Biochemist: The target is the NlpC/P60 domain of the lysin from pneumococcal phage Dp-1: MGVDIEKGVAWMQARKGRVSYSMDFRDGPDSYDCSSSMYYALRSAGASSAGWAVNTEYMHAWLIENGYELISENAPWDAKRGDIFIWGRKGASAGAGGHTGMFIDSDNIIHCNYAYDGISVNDHDERWYYAGQPYYYVYRLT

The starting design is a 94-residue minibinder: QITLFDLQEAKHSPEYRERLFEEHPEKFGEFESEQEFVDFFGEVMDFFRENGGQENQKKFVGKSKSYMEAVLYVHREYKKGEKSVEELLRELVQ

Co-folded model of the target and the binder:
Amino acid sequence: MGVDIEKGVAWMQARKGRVSYSMDFRDGPDSYDCSSSMYYALRSAGASSAGWAVNTEYMHAWLIENGYELISENAPWDAKRGDIFIWGRKGASAGAGGHTGMFIDSDNIIHCNYAYDGISVNDHDERWYYAGQPYYYVYRLT
Amino acid sequence: QITLFDLQEAKHSPEYRERLFEEHPEKFGEFESEQEFVDFFGEVMDFFRENGGQENQKKFVGKSKSYMEAVLYVHREYKKGEKSVEELLRELVQ
């Protein structure tokens, strides 16, 4: 019934350095994009099916359906393992909009991304800074 | 560039689909209507759900410049009225 954060992290860690980034070939197993990797990671962890690998726009509703709570909207927070971030204001996603990933500790995210061509672990604030400090949302499992 | 990411959302979200049809008439104008796109693309996705995932999708895209161009190609062939979507896709992934 509920999401198991550690299964989600394990799914992502198993693919770190082993998959590539693709918005065309986003359903795995050889490549994903940012939101599809989160979708399949959380599906492996017990999240409900949305019927498709959701995009960043749909993730907001899908995370809430799966027991997540919005804990920050463009405001500082104390990041915790399992937190899901979404960059980009709701409603602004024609084409390759937004970005998303999962915190594995207070500083680092695991995410499927274009810059590193796949799943990598990076400092969130460093990536956020270089992305232009996009408006962001943070979700946490309740 | 229109990707599978965009096509999947357009199938499931009327609002997103309307936006894509408005912003990319050079690609989506080939469909008779939004509903025709939904029905057609649904058959494409059903095929890949039933007949292998990413490996077959790569064969389907083949020599096309993008996923969207491969979708448009199959749609054009389908509109000739000689083969079903399933028959066309099976030929492309063999």
């Amino acid at each position: 019934m509920g999401v198991d954060i550690e299964k989600g992290v394990a799914w992502m860690q198993a693919r770190k350095g082993r998959v590539s980034y693709s918005m065309d070939f986003r359903d795995g197993p050889d490549s994903y994009d940012c939101s599809s990797s989160m979708y399949y990671a959380l599906r492996s962890a017990g999240a409900s099916s949305a019927g498709w690998a959701v995009n960043t726009e749909y993730m907001h509703a899908w995370l809430i359906e799966n027991g997540y709570e919005l804990i920050s909207e463009n405001a500082p927070w104390d990041a915790k393992r399992g937190d899901i971030f979404i960059w980009g204001r709701k409603g602004a996603s024609a084409g390759a909009g937004g970005h998303t990933g999962m915190f594995i500790d207070s500083d680092n995210i695991i995410h499927c991304n274009y810059a590193y061509d796949g799943i990598s672990v990076n400092d969130h604030d460093e990536r956020w800074y270089y992305a232009g400090q996009p408006y962001y949302y943070v979700y946490r499992l309740t | 560039q229109i990707t599978l990411f965009d096509l999947q959302e357009a199938k499931h979200s009327p609002e997103y689909r309307e936006r894509l049809f408005e912003e990319h008439p050079e690609k989506f104008g080939e469909f008779e209507s939004e509903q025709e796109f939904v029905d057609f693309f649904g058959e494409v996705m059903d095929f890949f759900r039933e007949n292998g995932g990413q490996e077959n999708q790569k064969k389907f895209v083949g020599k096309s410049k993008s996923y969207m161009e491969a979708v448009l190609y199959v749609h054009r062939e389908y509109k000739k009225g000689e083969k079903s979507v399933e028959e066309l896709l099976r030929e492309l992934v063999q």

How does it sit?

Structural biologist: All the structures and binding effects here come from computation, not measurement. The binder's first helix lies against the target loop carrying Met23, Asp24 and Arg26, and reaches target Trp52 and Asn55. Binder helices 5 and 6 gather around target Phe25. This design is our reference until a variant improves on it.

Biochemist: Would S13D with Q54L count as affinity maturation?

Structural biologist: No, predicted affinity erodes sharply. Binder Ser13, in a loop, has no steady contact, but Gln54 in helix 5 hydrogen-bonds to the target backbone at Phe25, Asp30 and Ser31. Leucine's side chain cannot do that, which may be the trouble, though the variant has no reliable placement to inspect.

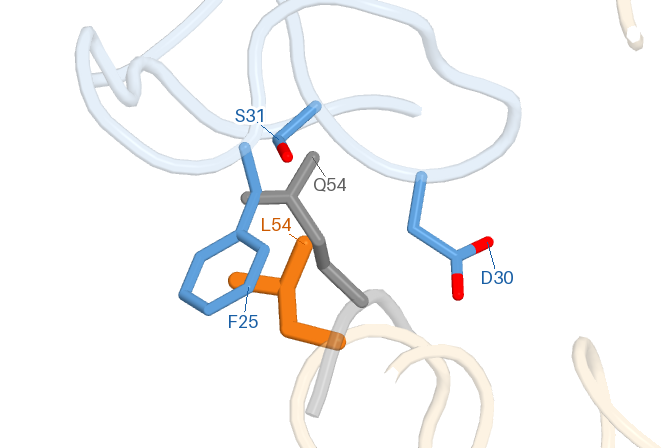
Q54L with target Phe25, Asp30 and Ser31, the old binder overlaid on the new pose; the old side chain is gray, the new one orange and target residues blue. In every panel, a dashed line is a polar contact in that particular model; the text counts only contacts that most of the models share.

Biochemist: Suppose I claim that L4H with K58N binds about as well as the reference.

Structural biologist: False; it is predicted to bind far worse. Binder Leu4 in helix 1 rests against target Asp24 and Arg26, while Lys58 in helix 5 touches target Phe25 and forms a salt bridge with Asp30. Asparagine lacks lysine's reach and charge, but the new pose is too uncertain to assign blame.

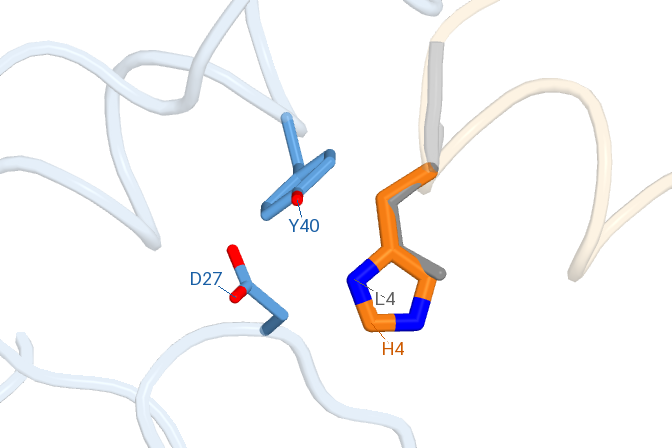
L4H with target Asp27 and Tyr40, the binders superimposed.

Biochemist: Do F5Q and K11A weaken or strengthen the association?

Structural biologist: They strengthen it in the prediction, and this becomes the reference. Both lie in binder helix 1, where position 11 has no steady contact either way. Gln5 keeps phenylalanine's backbone hydrogen bond to target Met23 and adds bonds to target Asp33 and the Gly95 backbone. An amide plausibly suits this polar spot better than a ring, although the mutations aren't separated. Binder Glu9 and Ser13 also pick up target Tyr58.

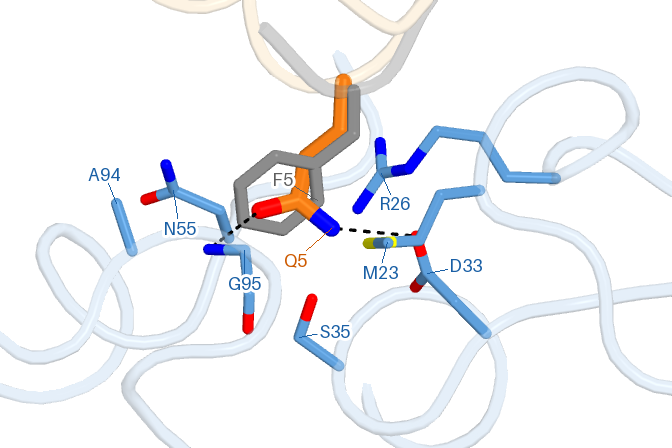
F5Q among target Met23, Arg26, Asp33, Asn55 and Gly95.

Biochemist: Q8Y with H12V would impair recognition of the target. True?

Structural biologist: True, the predicted impairment is severe, and no dependable pose emerges. In the reference, both helix 1 residues touch target Trp52, and binder Gln8 hydrogen-bonds to target Arg26 and Asp27. Bulky tyrosine may not reproduce those bonds, and valine is short and a poor helix former.

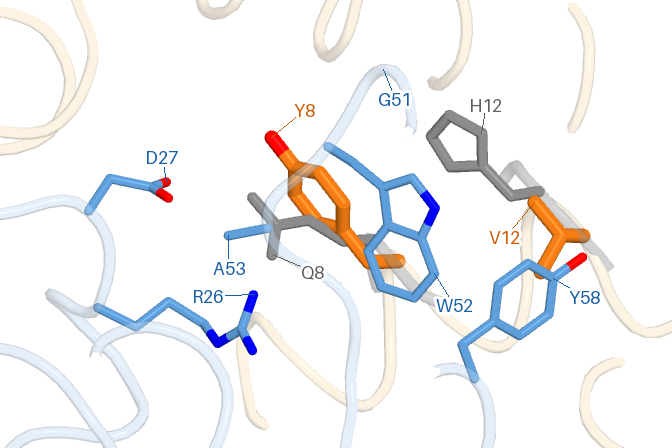
Q8Y and H12V with target Arg26, Asp27, Trp52 and Tyr58.

Biochemist: Would L4H with E9N mature affinity?

Structural biologist: No, modelled affinity stays flat, so neither is kept. In binder helix 1, His4 trades packing against target Arg26 for another hydrogen bond to Asp24. The shorter Asn9 still bonds to target Asn55 but leaves Trp52 and Tyr58. Gains and losses may cancel. Tolerance of histidine here also casts suspicion on K58N in the second round.

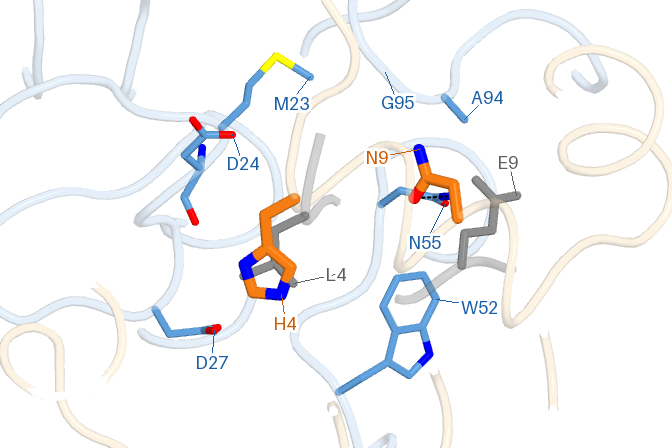
L4H and E9N with target Asp24, Trp52 and Asn55.

Biochemist: True or false: Q5W with Q8V binds about like the reference?

Structural biologist: False; computed binding is worse. Binder Trp5 spreads over target Met23 and Gly95 and bonds to Ser35, but gives up glutamine's bonds to Asp33 and Gly95. Binder Val8 still touches target Trp52 without bonding to Arg26 or Asp27. Extra packing apparently doesn't repay the lost polar contacts.

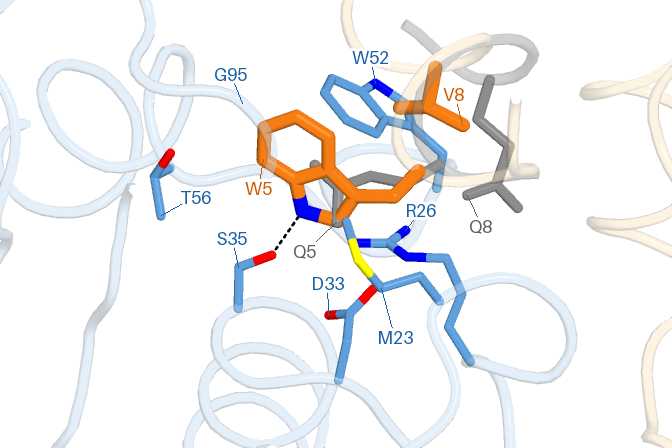
Q5W and Q8V with target Arg26, Asp33, Ser35 and Trp52.

Biochemist: Does H12W with V61Y tighten or loosen the association?

Structural biologist: It is predicted to loosen it greatly. Binder His12 normally meets target Trp52, and Val61 in helix 5 meets target Phe25. Larger rings might crowd either contact, but there is no trustworthy new pose to show it.

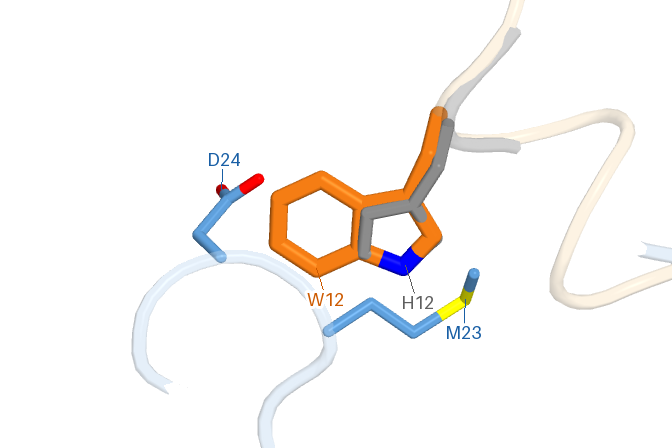
H12W with target Met23 and Asp24, the binders superimposed.

Biochemist: Is it true that H12K with V61M would impair recognition?

Structural biologist: True, and heavily, by the prediction. Flexible chains replace the binder's ring beside target Trp52 and its compact valine beside target Phe25. They may fit less snugly, but placement is again uncertain, and either mutation could be responsible.

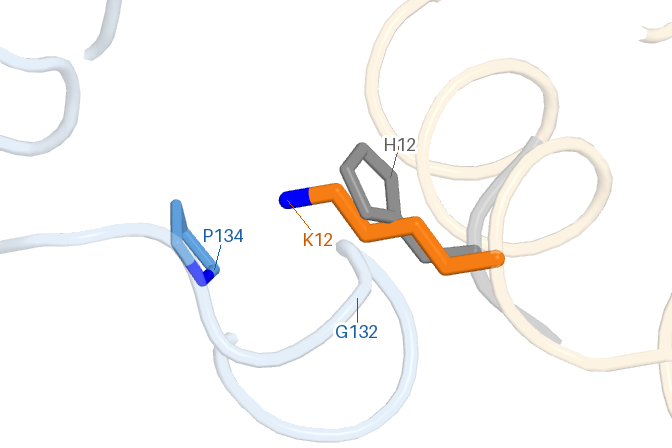
H12K with target Gly132 and Pro134, the binders superimposed.

Biochemist: Is T3N with Q54R an affinity-maturing change?

Structural biologist: No, it erodes predicted affinity. Binder loop position 3 touches target Met23 either way. Binder Arg54 bonds to target Ser20 and Ser31, but loses glutamine's bonds to the target backbone and its packing against Phe25 and Gly28. Arginine seems a poorer match for that loop's shape.

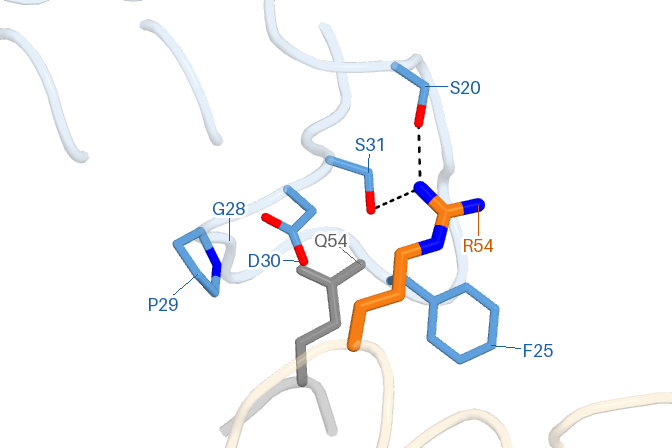
Q54R with target Ser20, Phe25, Asp30 and Ser31.

Biochemist: My claim is that H12V with K58F binds about as well as the reference. True?

Structural biologist: False; it is expected to bind far worse, with no clear docking position. The mutations remove the binder's imidazole beside target Trp52 and its lysine beside target Phe25. Phenylalanine might look a natural partner for that ring, but it also takes positive charge away from an acidic loop. Which loss matters is unresolved.

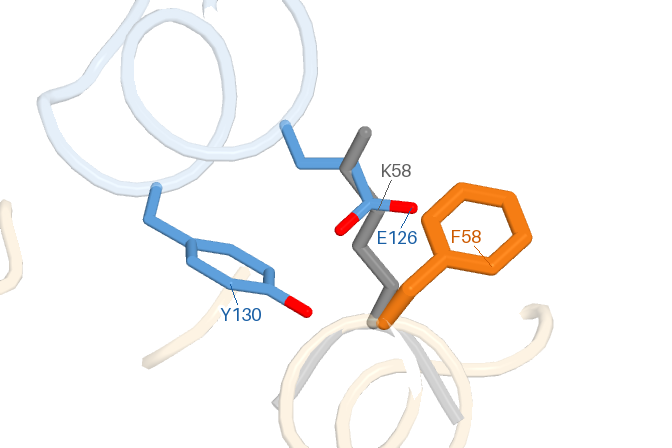
K58F with target Glu126 and Tyr130, the binders superimposed.

Biochemist: Does L4M alone weaken or strengthen the association?

Structural biologist: It strengthens it slightly in the model and is carried forward. Binder Met4 keeps the backbone hydrogen bond and packing with target Asp24, while losing contact with Arg26. An unbranched chain may settle more easily, but the contacts don't explain the gain.

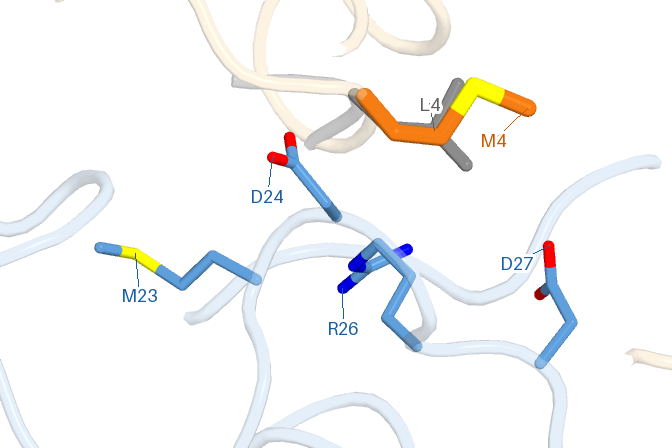
L4M with target Met23, Asp24, Arg26 and Asp27.

Biochemist: Q5N with H12Q would impair recognition. True?

Structural biologist: Not true; predicted recognition holds steady, and the reference stays. Binder Asn5 still bonds to target Asp33, exchanging the Gly95 bond for one to Asn55. Binder Gln12 keeps target Trp52 and adds Tyr58, though the bond to Gly51 goes. Neutral hydrogen-bonding side chains seem acceptable at both positions.

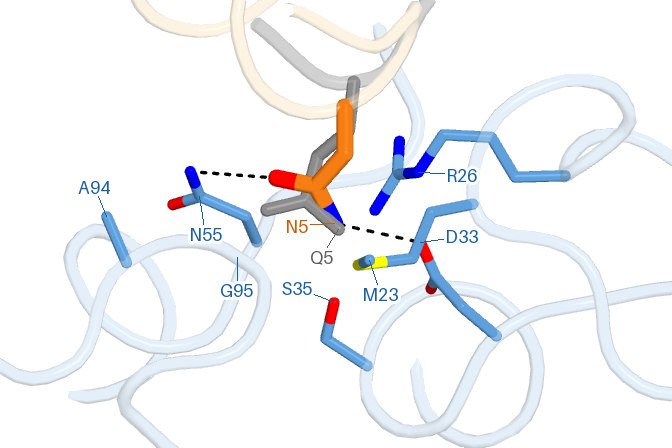
Q5N with target Met23, Asp33, Asn55 and Gly95.

Biochemist: Would Q54S with S64F mature affinity?

Structural biologist: No, computed affinity falls. Binder loop position 64 has no steady target contact before or after. Binder Ser54 bonds only to target Asp30, whereas glutamine also reaches Phe25, Gly28 and Ser31. Serine is probably too short to span that loop.

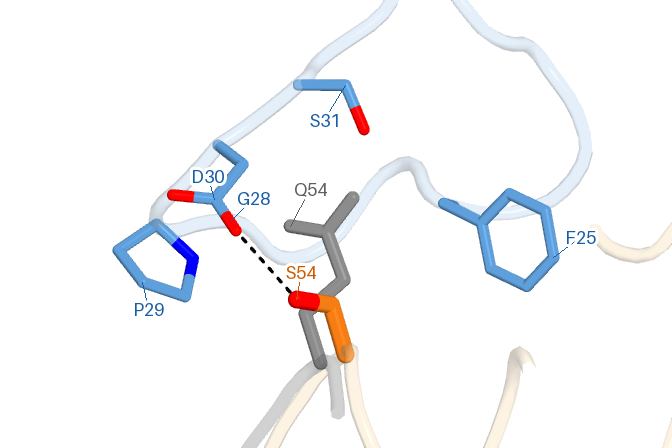
Q54S with target Phe25, Gly28, Asp30 and Ser31.

Biochemist: True or false: S13D with V74L binds about as well as the reference?

Structural biologist: False; it is predicted to bind better and becomes the reference. Binder Asp13 retains serine's hydrogen bond to target Tyr58 and now packs against it too. A carboxylate is a good partner for a tyrosine hydroxyl. Leu74, in binder helix 6, has no steady target contact but could act through the fold, so neither gets sole credit.

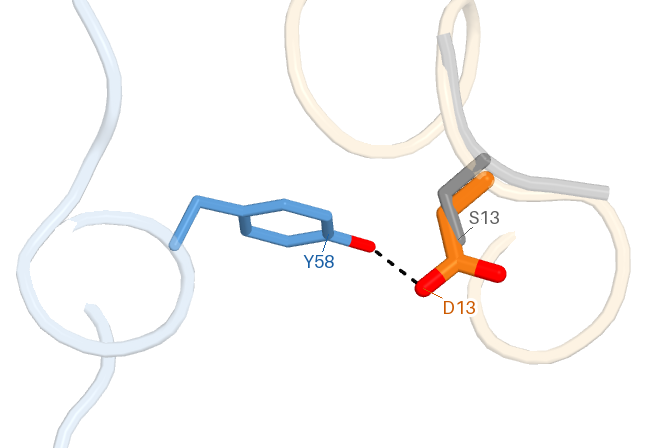
S13D beside target Tyr58.

Biochemist: Do E9G and Y67I weaken or strengthen the association?

Structural biologist: They strengthen the modelled association slightly, and both are kept. Binder Gly9 only grazes target Trp52 and Asn55, losing glutamate's hydrogen bond. Ile67 in helix 6 keeps target Asp24 but leaves Phe25, and binder Asp13 loses target Tyr58. In return, binder Tyr16 meets target Ala94, and binder Gln54 bonds to the target's Phe25 backbone. The binder may settle differently, but these contacts don't readily explain a gain.

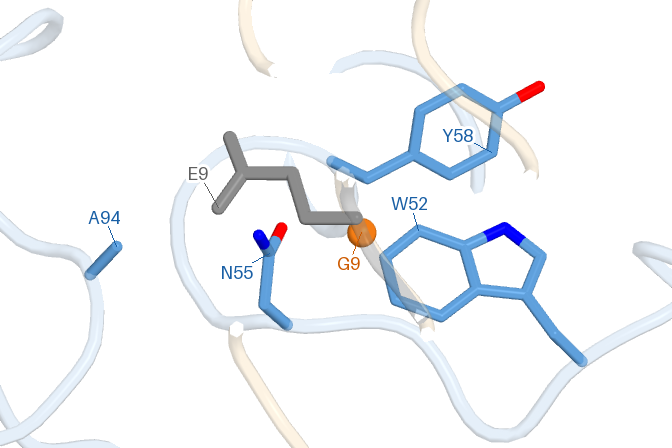
E9G with target Trp52, Asn55, Tyr58 and Ala94.

Biochemist: Is it true that M4L with Q5Y would impair recognition?

Structural biologist: True, the predicted loss is large. Binder Leu4 regains target Arg26. Binder Tyr5 packs broadly and bonds to target Thr56 and Gly95, but no longer to Asp33. Since M4L reverses only a slight gain, I suspect the ring, which displaces an amide well suited to that carboxylate.

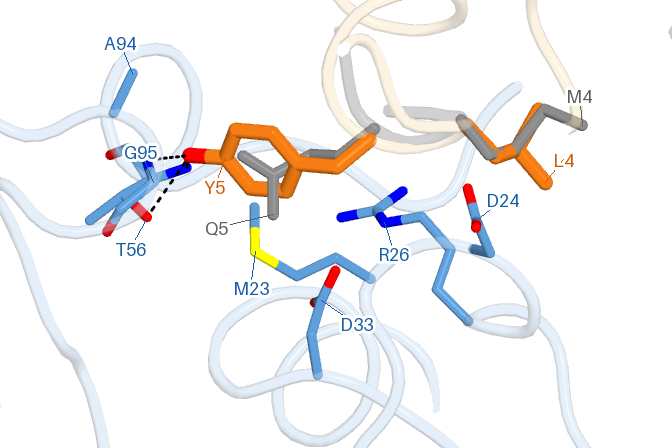
Q5Y and M4L with target Asp24, Arg26, Asp33, Thr56 and Gly95.

Biochemist: Would Y16H be affinity-maturing?

Structural biologist: No, predicted affinity stays flat, so tyrosine remains. This position in binder helix 2 swaps packing against target Ala94 for a hydrogen bond to target Asn55, apparently an even trade.

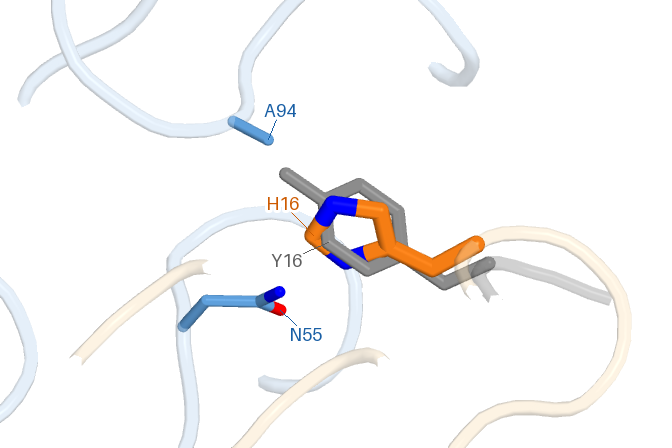
Y16H with target Asn55 and Ala94.

Biochemist: Which design comes out best overall?

Structural biologist: The one carrying L4M, F5Q, E9G, K11A, S13D, Y67I and V74L. It is predicted to bind far better than the start, with a confidently modelled interface: QITMQDLQGAAHDPEYRERLFEEHPEKFGEFESEQEFVDFFGEVMDFFRENGGQENQKKFVGKSKSIMEAVLYLHREYKKGEKSVEELLRELVQ

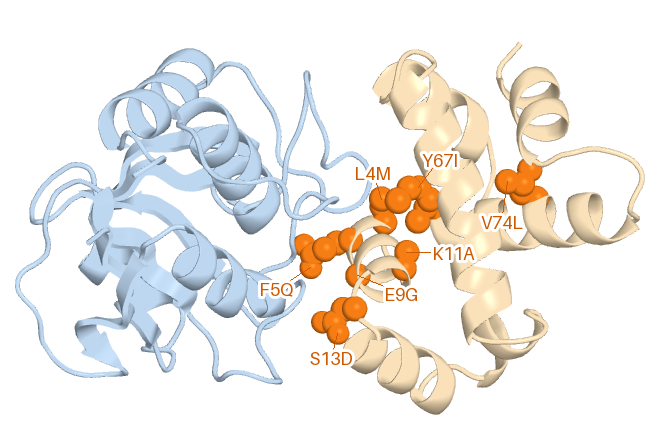
The final complex, with the target pale blue, the binder pale orange and side chains that differ from the start as orange spheres.

Biochemist: So what does this target want from a binder?

Structural biologist: The predictions favor well-placed amides. At binder position 5, that means glutamine, or perhaps asparagine, reaching target Asp33 while the backbone pairs with target Met23. They favor binder Gln8 for target Arg26 and Asp27, and binder Gln54 for the target loop from Phe25 to Ser31.

Around those, they favor methionine at binder position 4 against target Asp24, histidine or glutamine at 12 against target Trp52, and binder Gln57, Lys58 and Val61 around target Phe25. Binder positions 9, 16 and 67 look more forgiving.

They disfavor aromatic rings at binder position 5, replacing Gln8, Gln54, Lys58 or Val61, and valine, tryptophan or lysine at 12, though those warnings all come from paired mutations. Here, a side chain that reaches the right polar partner tends to do better in the predictions than a larger one that merely touches more of the target.